Reshaping a nanobody against an XRE family regulator

The surface covered by this nanobody is a patch of helices and adjoining loops, with both hydrophobic and charged side chains, on an XRE family transcriptional regulator from Lactobacillales. Nothing here is measured: the structures are computed, and each change in binding comes from how a structure prediction model rates that variant's interface.

Target sequence: MYADKDKIEWLLFESGKSLYEIQKKSGVAATTVADLAHKRSSIERMRFDNAAKLTKLADQLKEEATE

Starting nanobody: QVQLVESGGGLVQPGRSLRLSCAASGYSGYFNYMAWYRQAPGKQRELVASIFGGHDTYYADSVKGRFTISRDNGKNTVYLQMNSLKPEDTAVYYCNVGKRNYWGQGTQVTVSS

Predicted complex (target, then binder):
């Protein structure tokens, strides 16, 4: 597993996905996703396990878009 | 490049209303995050309200119930309806969109009798 800040930023700010979809598909807690999305917390300081889950979701969504 | 143009600021008496708008141009994509910040003289810039996606909103406690953030669906224009304005709302209001790199020039709101 790995974490990629640029992919997390794309997922949150450019992918067009709702908070609910990101929460549900990533398995990251709703409050954690909401705080990141509304910029009340920073991607740089988030827990590595949550960052890896968001990165994995970003990868999955990008692969689906290229089908 | 992305350009943000804020408008709607002014000098108003306490208790009155203003509506701010911010249009983003030079970007064909959709900003999933749009927000209003404000900065009073000698203070740090603070988040006032943000909207994520089309309808998930956040408000600072100081403005909750008085301010409403909204946007045009599918467009990169965000609004802030400011009701029941107080002198402590006096600040320059800035639009922010997307990843933290896009800011407007600001619009002055002054609430004074």
């Amino acid at each position: 597993m790995y974490a990629d800040k640029d992919k997390i930023e794309w997922l949150l700010f450019e992918s067009g996905k709702s908070l609910y979809e990101i929460q549900k598909k990533s398995g990251v807690a709703a409050t954690t996703v909401a705080d990141l999305a509304h910029k009340r917390s920073s991607i740089e300081r988030m827990r590595f396990d949550n960052a890896a889950k968001l990165t994995k979701l970003a990868d999955q969504l990008k692969e689906e878009a290229t089908e | 490049q992305v350009q943000l143009v804020e408008s709607g600021g002014g000098l108003v008496q306490p208790g009155r209303s203003l509506r701010l708008s911010c249009a983003a141009s030079g970007y064909s994509g959709y900003f999933n995050y749009m927000a209003w910040y404000r900065q009073a003289p000698g203070k740090q810039r603070e988040l006032v309200a943000s909207i994520f996606g089309g309808h998930d909103t956040y408000y600072a406690d100081s403005v909750k119930g008085r301010f409403t953030i909204s946007r045009d669906n599918g467009k990169n224009t965000v609004y802030l309806q400011m009701n029941s304005l107080k002198p402590e709302d006096t600040a320059v209001y800035y639009c922010n969109v997307g990843k933290r790199n896009y800011w407007g020039q600001g619009t002055q709101v002054t609430v004074s009798s």

Numbering is sequential along each chain rather than by an antibody scheme. Every mutation is in the nanobody and is made on the incumbent, the best design so far.

Q: What does Tyr27Gly/Asp56Asn/Thr57Val/Gly98Tyr do to the starting design?

A: Predicted binding is far weaker, and the start remains the incumbent. Originally, Asp56 in CDR2 touches target Leu19 and hydrogen-bonds to target His38, while the Gly98 backbone in CDR3 bonds to target Lys39. A tyrosine might crowd that close approach, but the variant has no reliable pose to show it.

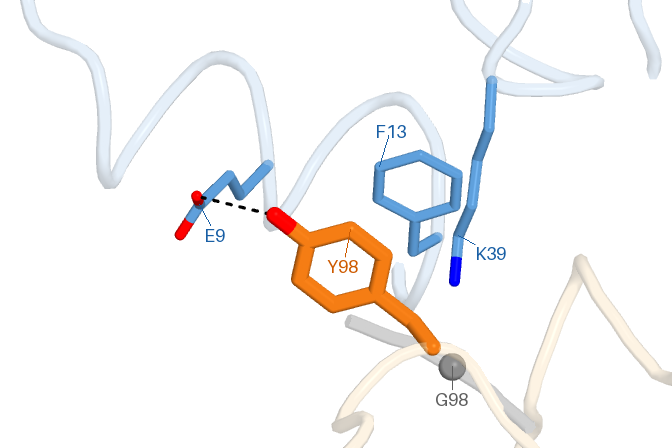
Gly98Tyr is shown with target Glu9, Phe13 and Lys39, with the old side chain gray, the new one orange and target residues blue. Each close-up shows one of several predicted models, with close polar atoms joined by dashes; the text goes by what most predictions agree on, which may be fewer bonds.

Q: How does Tyr27Gln/Tyr33Phe/Ser50Tyr fare?

A: It scores far below the incumbent and is dropped. At the start, Tyr33 in CDR1 lies against target Phe13, Ala37, His38 and Lys39, and Ser50 in CDR2 hydrogen-bonds to target His38. The variant's placement is uncertain, though a ring may not fit in the serine's space.

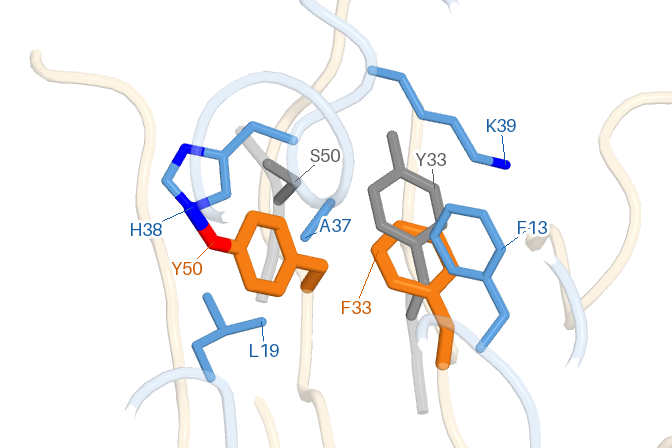
Tyr33Phe and Ser50Tyr appear with target Phe13, Leu19, Ala37, His38 and Lys39.

Q: What follows from Tyr30Lys/Phe31Val/Ser50Leu/Asn96Trp?

A: The set is expected to reduce affinity sharply and is discarded. No dependable pose emerges. Leucine cannot make Ser50's hydrogen bond to target His38, and tryptophan cannot accept one from target Lys39 as Asn96 does, so either could be responsible.

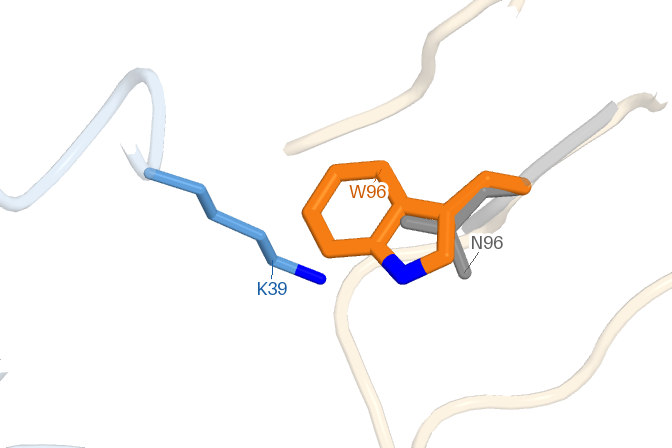
Asn96Trp, laid onto the earlier design's pose, is shown with target Lys39.

Q: What is the effect of Tyr33Phe/Asp56Ser/Lys99Arg?

A: Predicted binding is stronger, making this the incumbent. Lys99 in CDR3 rested on target Phe13. Arg99 keeps that contact and adds salt bridges to target Asp6, Glu9 and Glu14, its broad guanidinium group plausibly suiting the acidic cluster. Phe33 gives up target Ala37 but retains its other partners, and Ser56 leaves target Leu19 while still bonding to His38. Binder Asn32 loses a bond to the target Lys17 backbone. The mutations arrive together, so they share the credit.

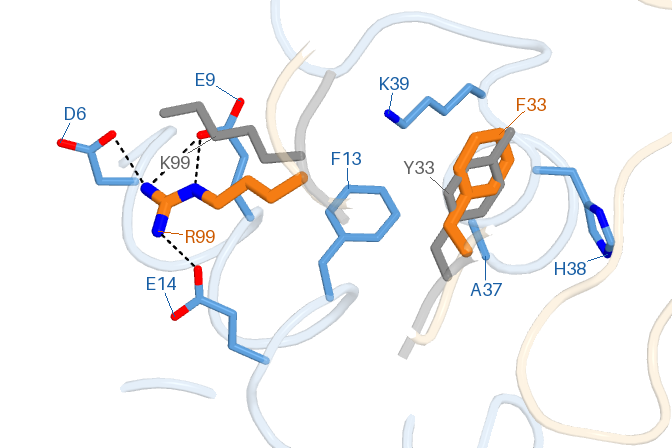
Lys99Arg and Tyr33Phe appear with target Asp6, Glu9, Phe13, Glu14, Ala37, His38 and Lys39.

Q: How does Phe31Ile/Phe52Leu/Gly54Asp/Arg100Tyr compare?

A: It ranks better and becomes the incumbent. In CDR2, the smaller Leu52 releases target Leu12 and Phe13 but stays against Leu19, Ala37 and His38. Asp54 hydrogen-bonds to the target Leu19 backbone, where glycine had no steady contact. Ile31 and Tyr100 only graze the target, while binder Tyr30 settles onto target Glu14 and Gly16. The gain may reflect better seating overall.

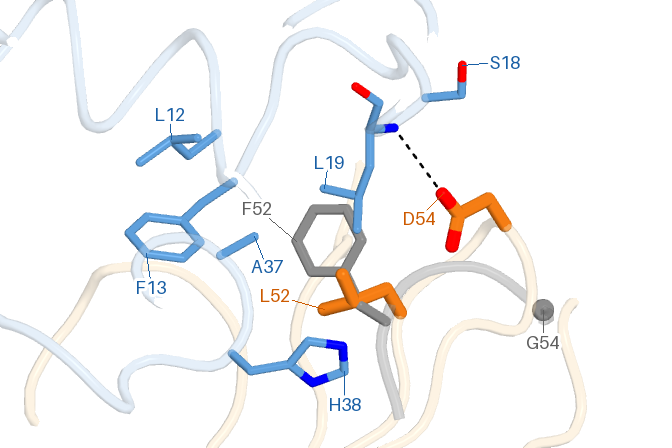
Phe52Leu and Gly54Asp appear with target Leu12, Phe13, Ser18, Leu19, Ala37 and His38.

Q: What happens with Ser56Gly/Tyr58Leu/Tyr100Lys?

A: Predicted binding is much weaker, so the incumbent stands. The model cannot place this variant with confidence. Glycine lacks the hydroxyl that Ser56 offers target His38, and leucine replaces the flat Tyr58 ring that lies against target His38 and Arg40.

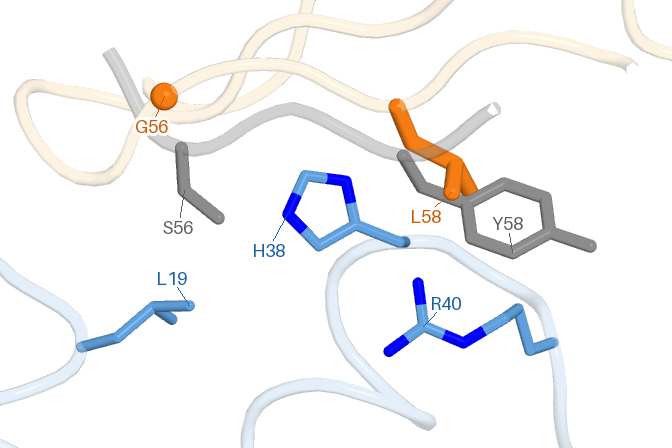
Tyr58Leu and Ser56Gly appear with target Leu19, His38 and Arg40.

Q: What does Ser50Asn do alone?

A: It ranks worse and is not kept. Asparagine retains the bond to target His38, packs against it and also bonds to its backbone. However, binder Asp54 loses its bond to target Leu19, and binder Arg99 leaves target Phe13. The larger side chain may buy local contacts by shifting the whole nanobody.

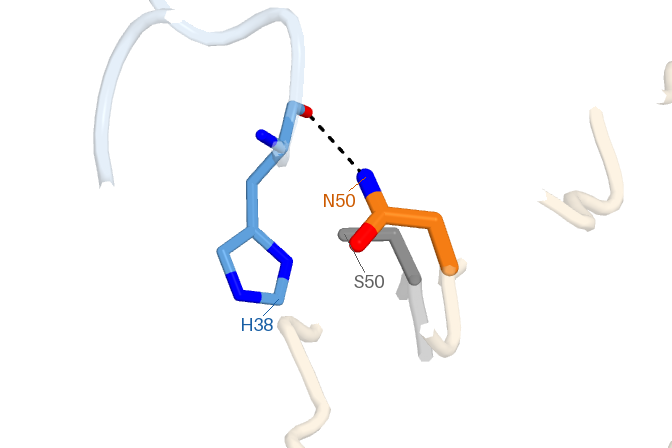
Ser50Asn is shown with target His38.

Q: Where does Asn32Tyr/Tyr58Phe/Gly98Tyr/Tyr100Asn land?

A: It lands far below the incumbent, which stays. Tyr32 still touches target Phe13 but loses Asn32's hydrogen bonds to the backbone of target Leu12 and Phe13. Tyr98 reaches target Phe13 and Glu14 at the cost of the backbone bond to Lys39. Binder Asn96 also releases Lys39, and binder Tyr30 loses its packing, while Phe58 keeps the tyrosine's partners. The new ring contacts apparently cannot replace the polar anchors.

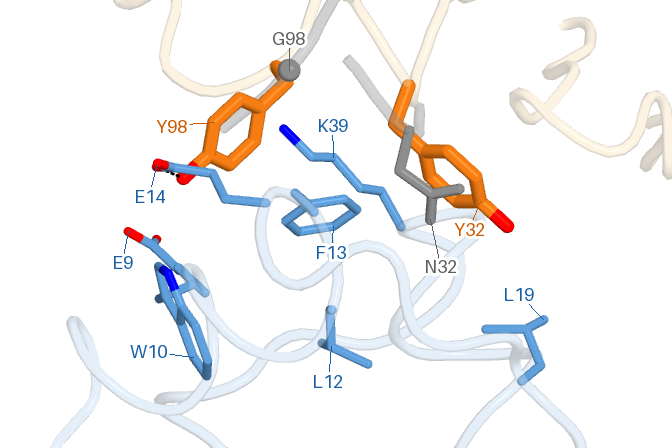
Gly98Tyr and Asn32Tyr appear with target residues including Leu12, Phe13, Glu14 and Lys39.

Q: What comes of Tyr30Thr/Asn32Ser/Phe33Leu?

A: This CDR1 set is expected to reduce affinity greatly and is rejected. Ser32 trades the bond to target Leu12 for bonds along the target backbone from Phe13 to Gly16. Thr30 merely brushes the stretch where tyrosine packed, and Leu33 no longer reaches target His38. Lost aromatic coverage may outweigh the added hydrogen bonds.

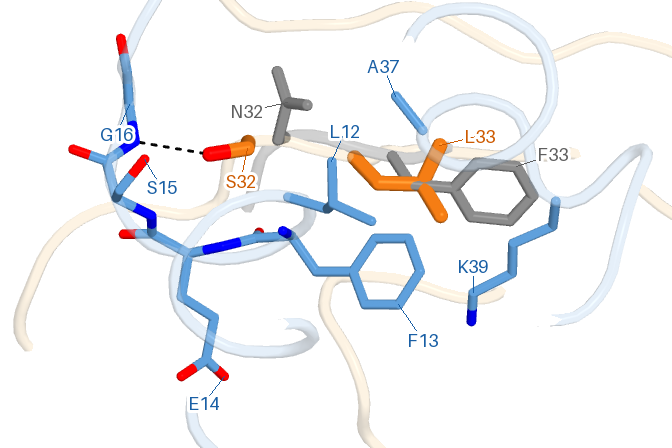
Asn32Ser and Phe33Leu appear with target Leu12 through Gly16, Ala37 and Lys39.

Q: How does Tyr30Met/Leu52Ser/Tyr100Arg rank?

A: It ranks far worse, has no trustworthy pose and is set aside. Serine is probably too small and polar to replace Leu52 against target Leu19 and Ala37, though the removal of Tyr30's ring from target Glu14 and Gly16 may also matter.

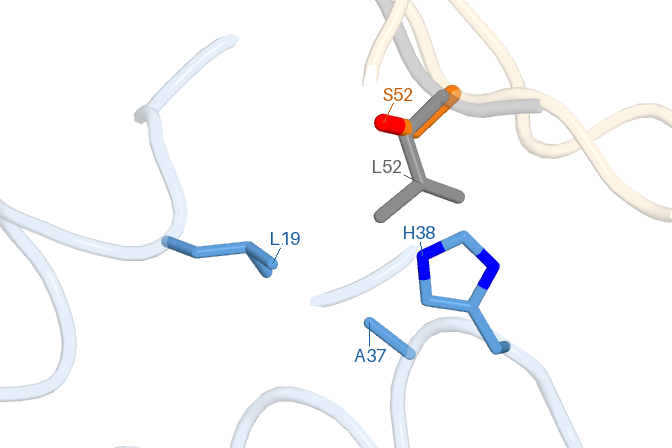
Leu52Ser, laid onto the earlier design's pose, is shown with target Leu19, Ala37 and His38.

Q: What is the result of Tyr27Trp/Asn32Phe/Ile51Asp/Tyr58Leu?

A: Predicted binding is far weaker, and nothing carries forward. The set removes Tyr27's hydroxyl, which in the incumbent bonds to target Glu14, along with Asn32's amide and Tyr58's ring. Ile51 hardly meets the target, so a charge there might instead disturb the nanobody's fold. With the pose unresolved, these remain guesses.

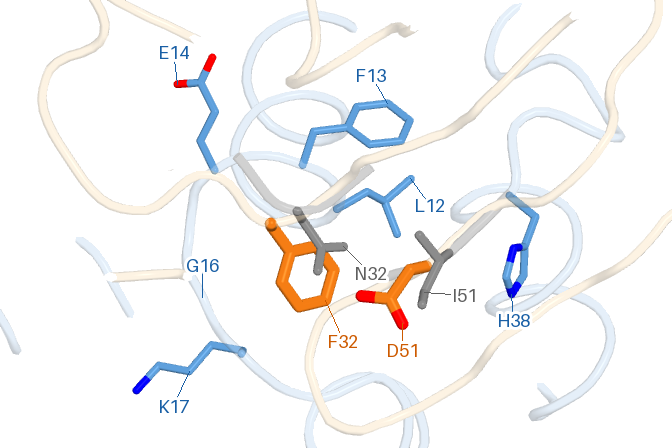
Asn32Phe and Ile51Asp appear with target residues including Leu12, Phe13, Glu14 and His38.

Q: How does Tyr27Arg/Ile31Leu/Tyr58Asp perform?

A: It scores far below the incumbent and is dropped. Arg27 turns a hydrogen bond with target Glu14 into a salt bridge, and Leu31 grazes target Phe13 as isoleucine did. Asp58 still touches target His38 and swaps packing on Arg40 for a salt bridge. These contacts do not readily explain the loss, though exposed charge pairs may be worth less than a ring's broad face.

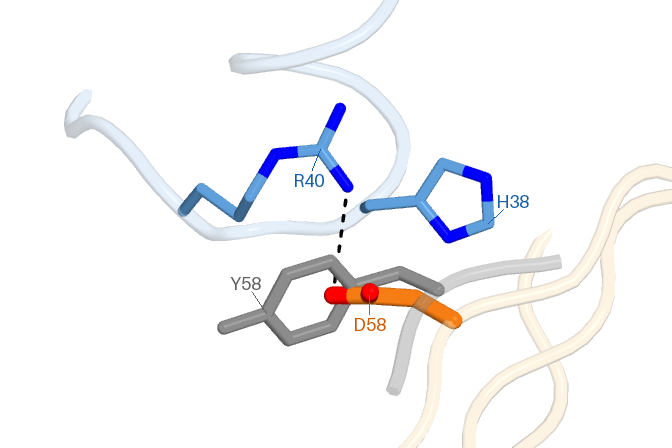
Tyr58Asp is shown with target His38 and Arg40.

Q: What does Ser56Asp do alone?

A: Restoring the starting residue is expected to reduce affinity steeply, so serine stays. Aspartate bonds to target His38 and regains Leu19, and binder Tyr27 gains packing on target Glu14. Yet binder Asp54 loses target Leu19, Tyr30 loses target Glu14, and Arg99 loses target Asp6. Repulsion between the nearby Asp54 and Asp56 could be unsettling CDR2.

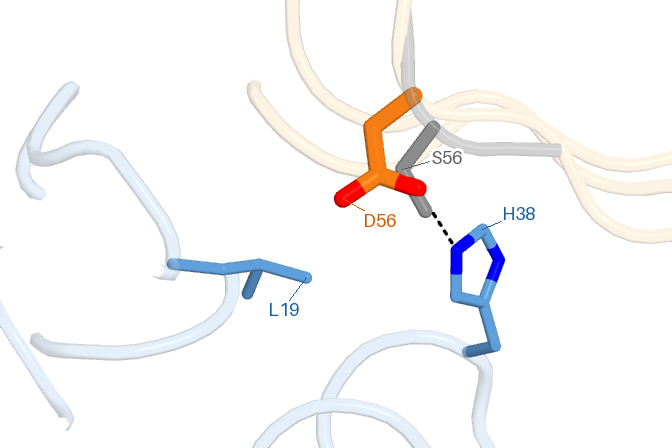
Ser56Asp is shown with target Leu19 and His38.

Q: What happens with Asn32Lys/Phe33Trp/Tyr100Phe?

A: The design ranks far worse and is discarded, with no convincing placement on the target. Lysine may be too long to reproduce Asn32's bonds to the target backbone, and tryptophan may overfill Phe33's space among target Phe13, His38 and Lys39.

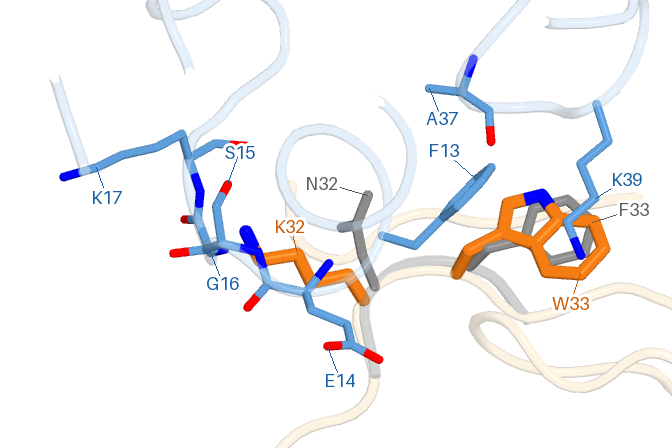
Phe33Trp and Asn32Lys, laid onto the earlier design's pose, appear with target Phe13 through Lys17, Ala37 and Lys39.

Q: How does Tyr27His/Ser56Asp/Asn96Lys fare?

A: Predicted binding is much weaker, leaving the incumbent in place. The pose is uncertain, but Ser56Asp is already costly alone. Lys96 would also put a positive charge where asparagine accepts a hydrogen bond from target Lys39.

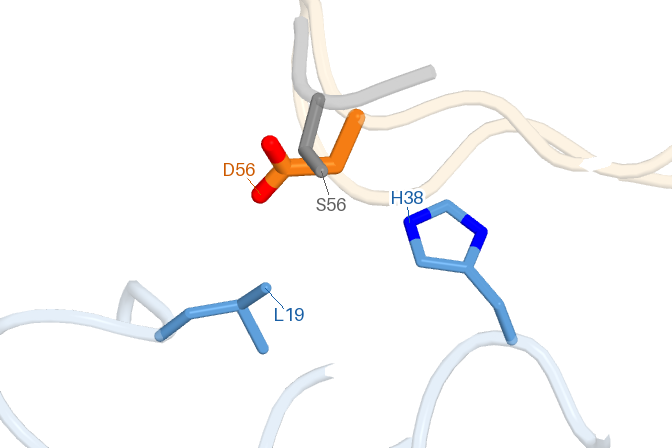
Ser56Asp is drawn with target Leu19 and His38.

Q: What does Asn101Ser do alone?

A: It is expected to enhance affinity and becomes the incumbent. Neither side chain at this CDR3 position makes steady contact with the target, so the contacts offer no explanation. An effect on loop shape is possible.

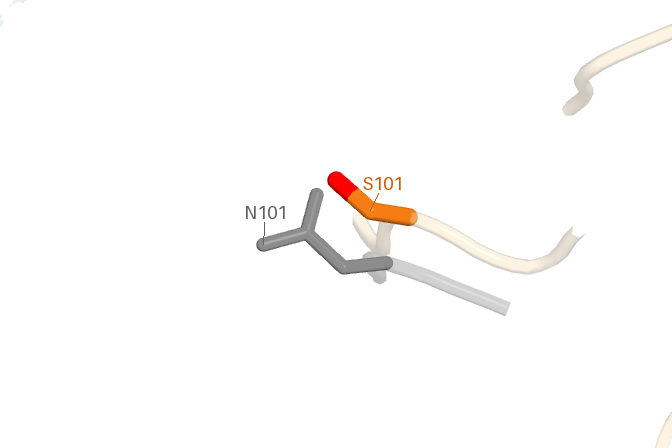
Asn101Ser is shown with no target residue close enough to draw.

Q: What does Tyr100Lys do alone?

A: Predicted binding is essentially unchanged, and Tyr100 is retained. Tyrosine grazes target Glu14 and Lys39, and lysine only Lys39. Binder Arg99 gains hydrogen bonds involving target Asp6 and Lys39, to no evident benefit. This tolerance suggests that the earlier Ser56Gly/Tyr58Leu/Tyr100Lys loss came from its CDR2 mutations.

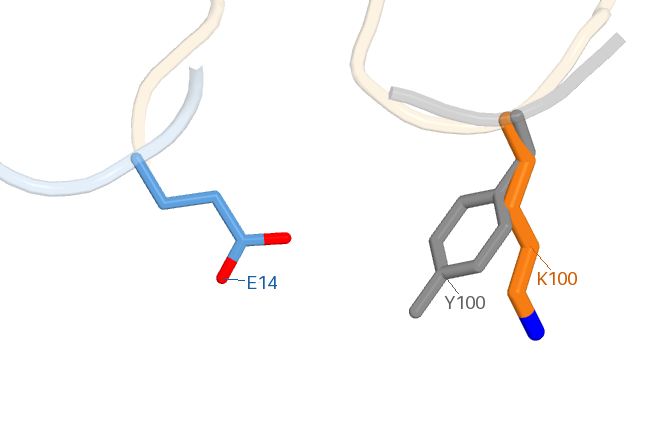
Tyr100Lys is shown with target Glu14.

The best design overall carries Phe31Ile/Tyr33Phe/Phe52Leu/Gly54Asp/Asp56Ser/Lys99Arg/Arg100Tyr/Asn101Ser. It ranks far better than the start, and its interface is predicted with confidence.

Final nanobody: QVQLVESGGGLVQPGRSLRLSCAASGYSGYINFMAWYRQAPGKQRELVASILGDHSTYYADSVKGRFTISRDNGKNTVYLQMNSLKPEDTAVYYCNVGRYSYWGQGTQVTVSS

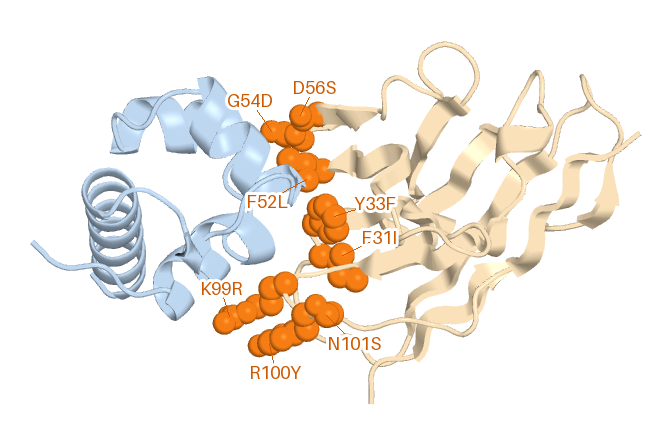
The final complex shows the target in pale blue, the binder in pale orange and side chains that differ from the start as orange spheres.

The predictions favor a binder that surrounds target His38 with small hydroxyl side chains at positions 50 and 56 and an aromatic ring at 58, which also covers target Arg40. Binder Phe33 spans target Phe13, His38 and Lys39, while Leu52 supplies hydrophobic packing on target Leu19 and Ala37, and Tyr30 covers target Glu14 and Gly16. Asn32 and Asp54 anchor to the target backbone, Asn96 and Gly98 hold target Lys39, and Arg99 meets the target's acidic Asp6, Glu9 and Glu14. Serine is preferred to asparagine at 101, and position 100 accepts tyrosine or lysine.

The clearest things to avoid are asparagine at 50 and, with Asp54 present, aspartate at 56. Bulky residues at 32, 50, 96 or 98, a small polar residue at 52, and loss of the rings at 30, 33 or 58 also look unfavorable, though each is seen only alongside other mutations. In these predictions, a new hydrogen bond or salt bridge is no guarantee of gain when existing contacts give way.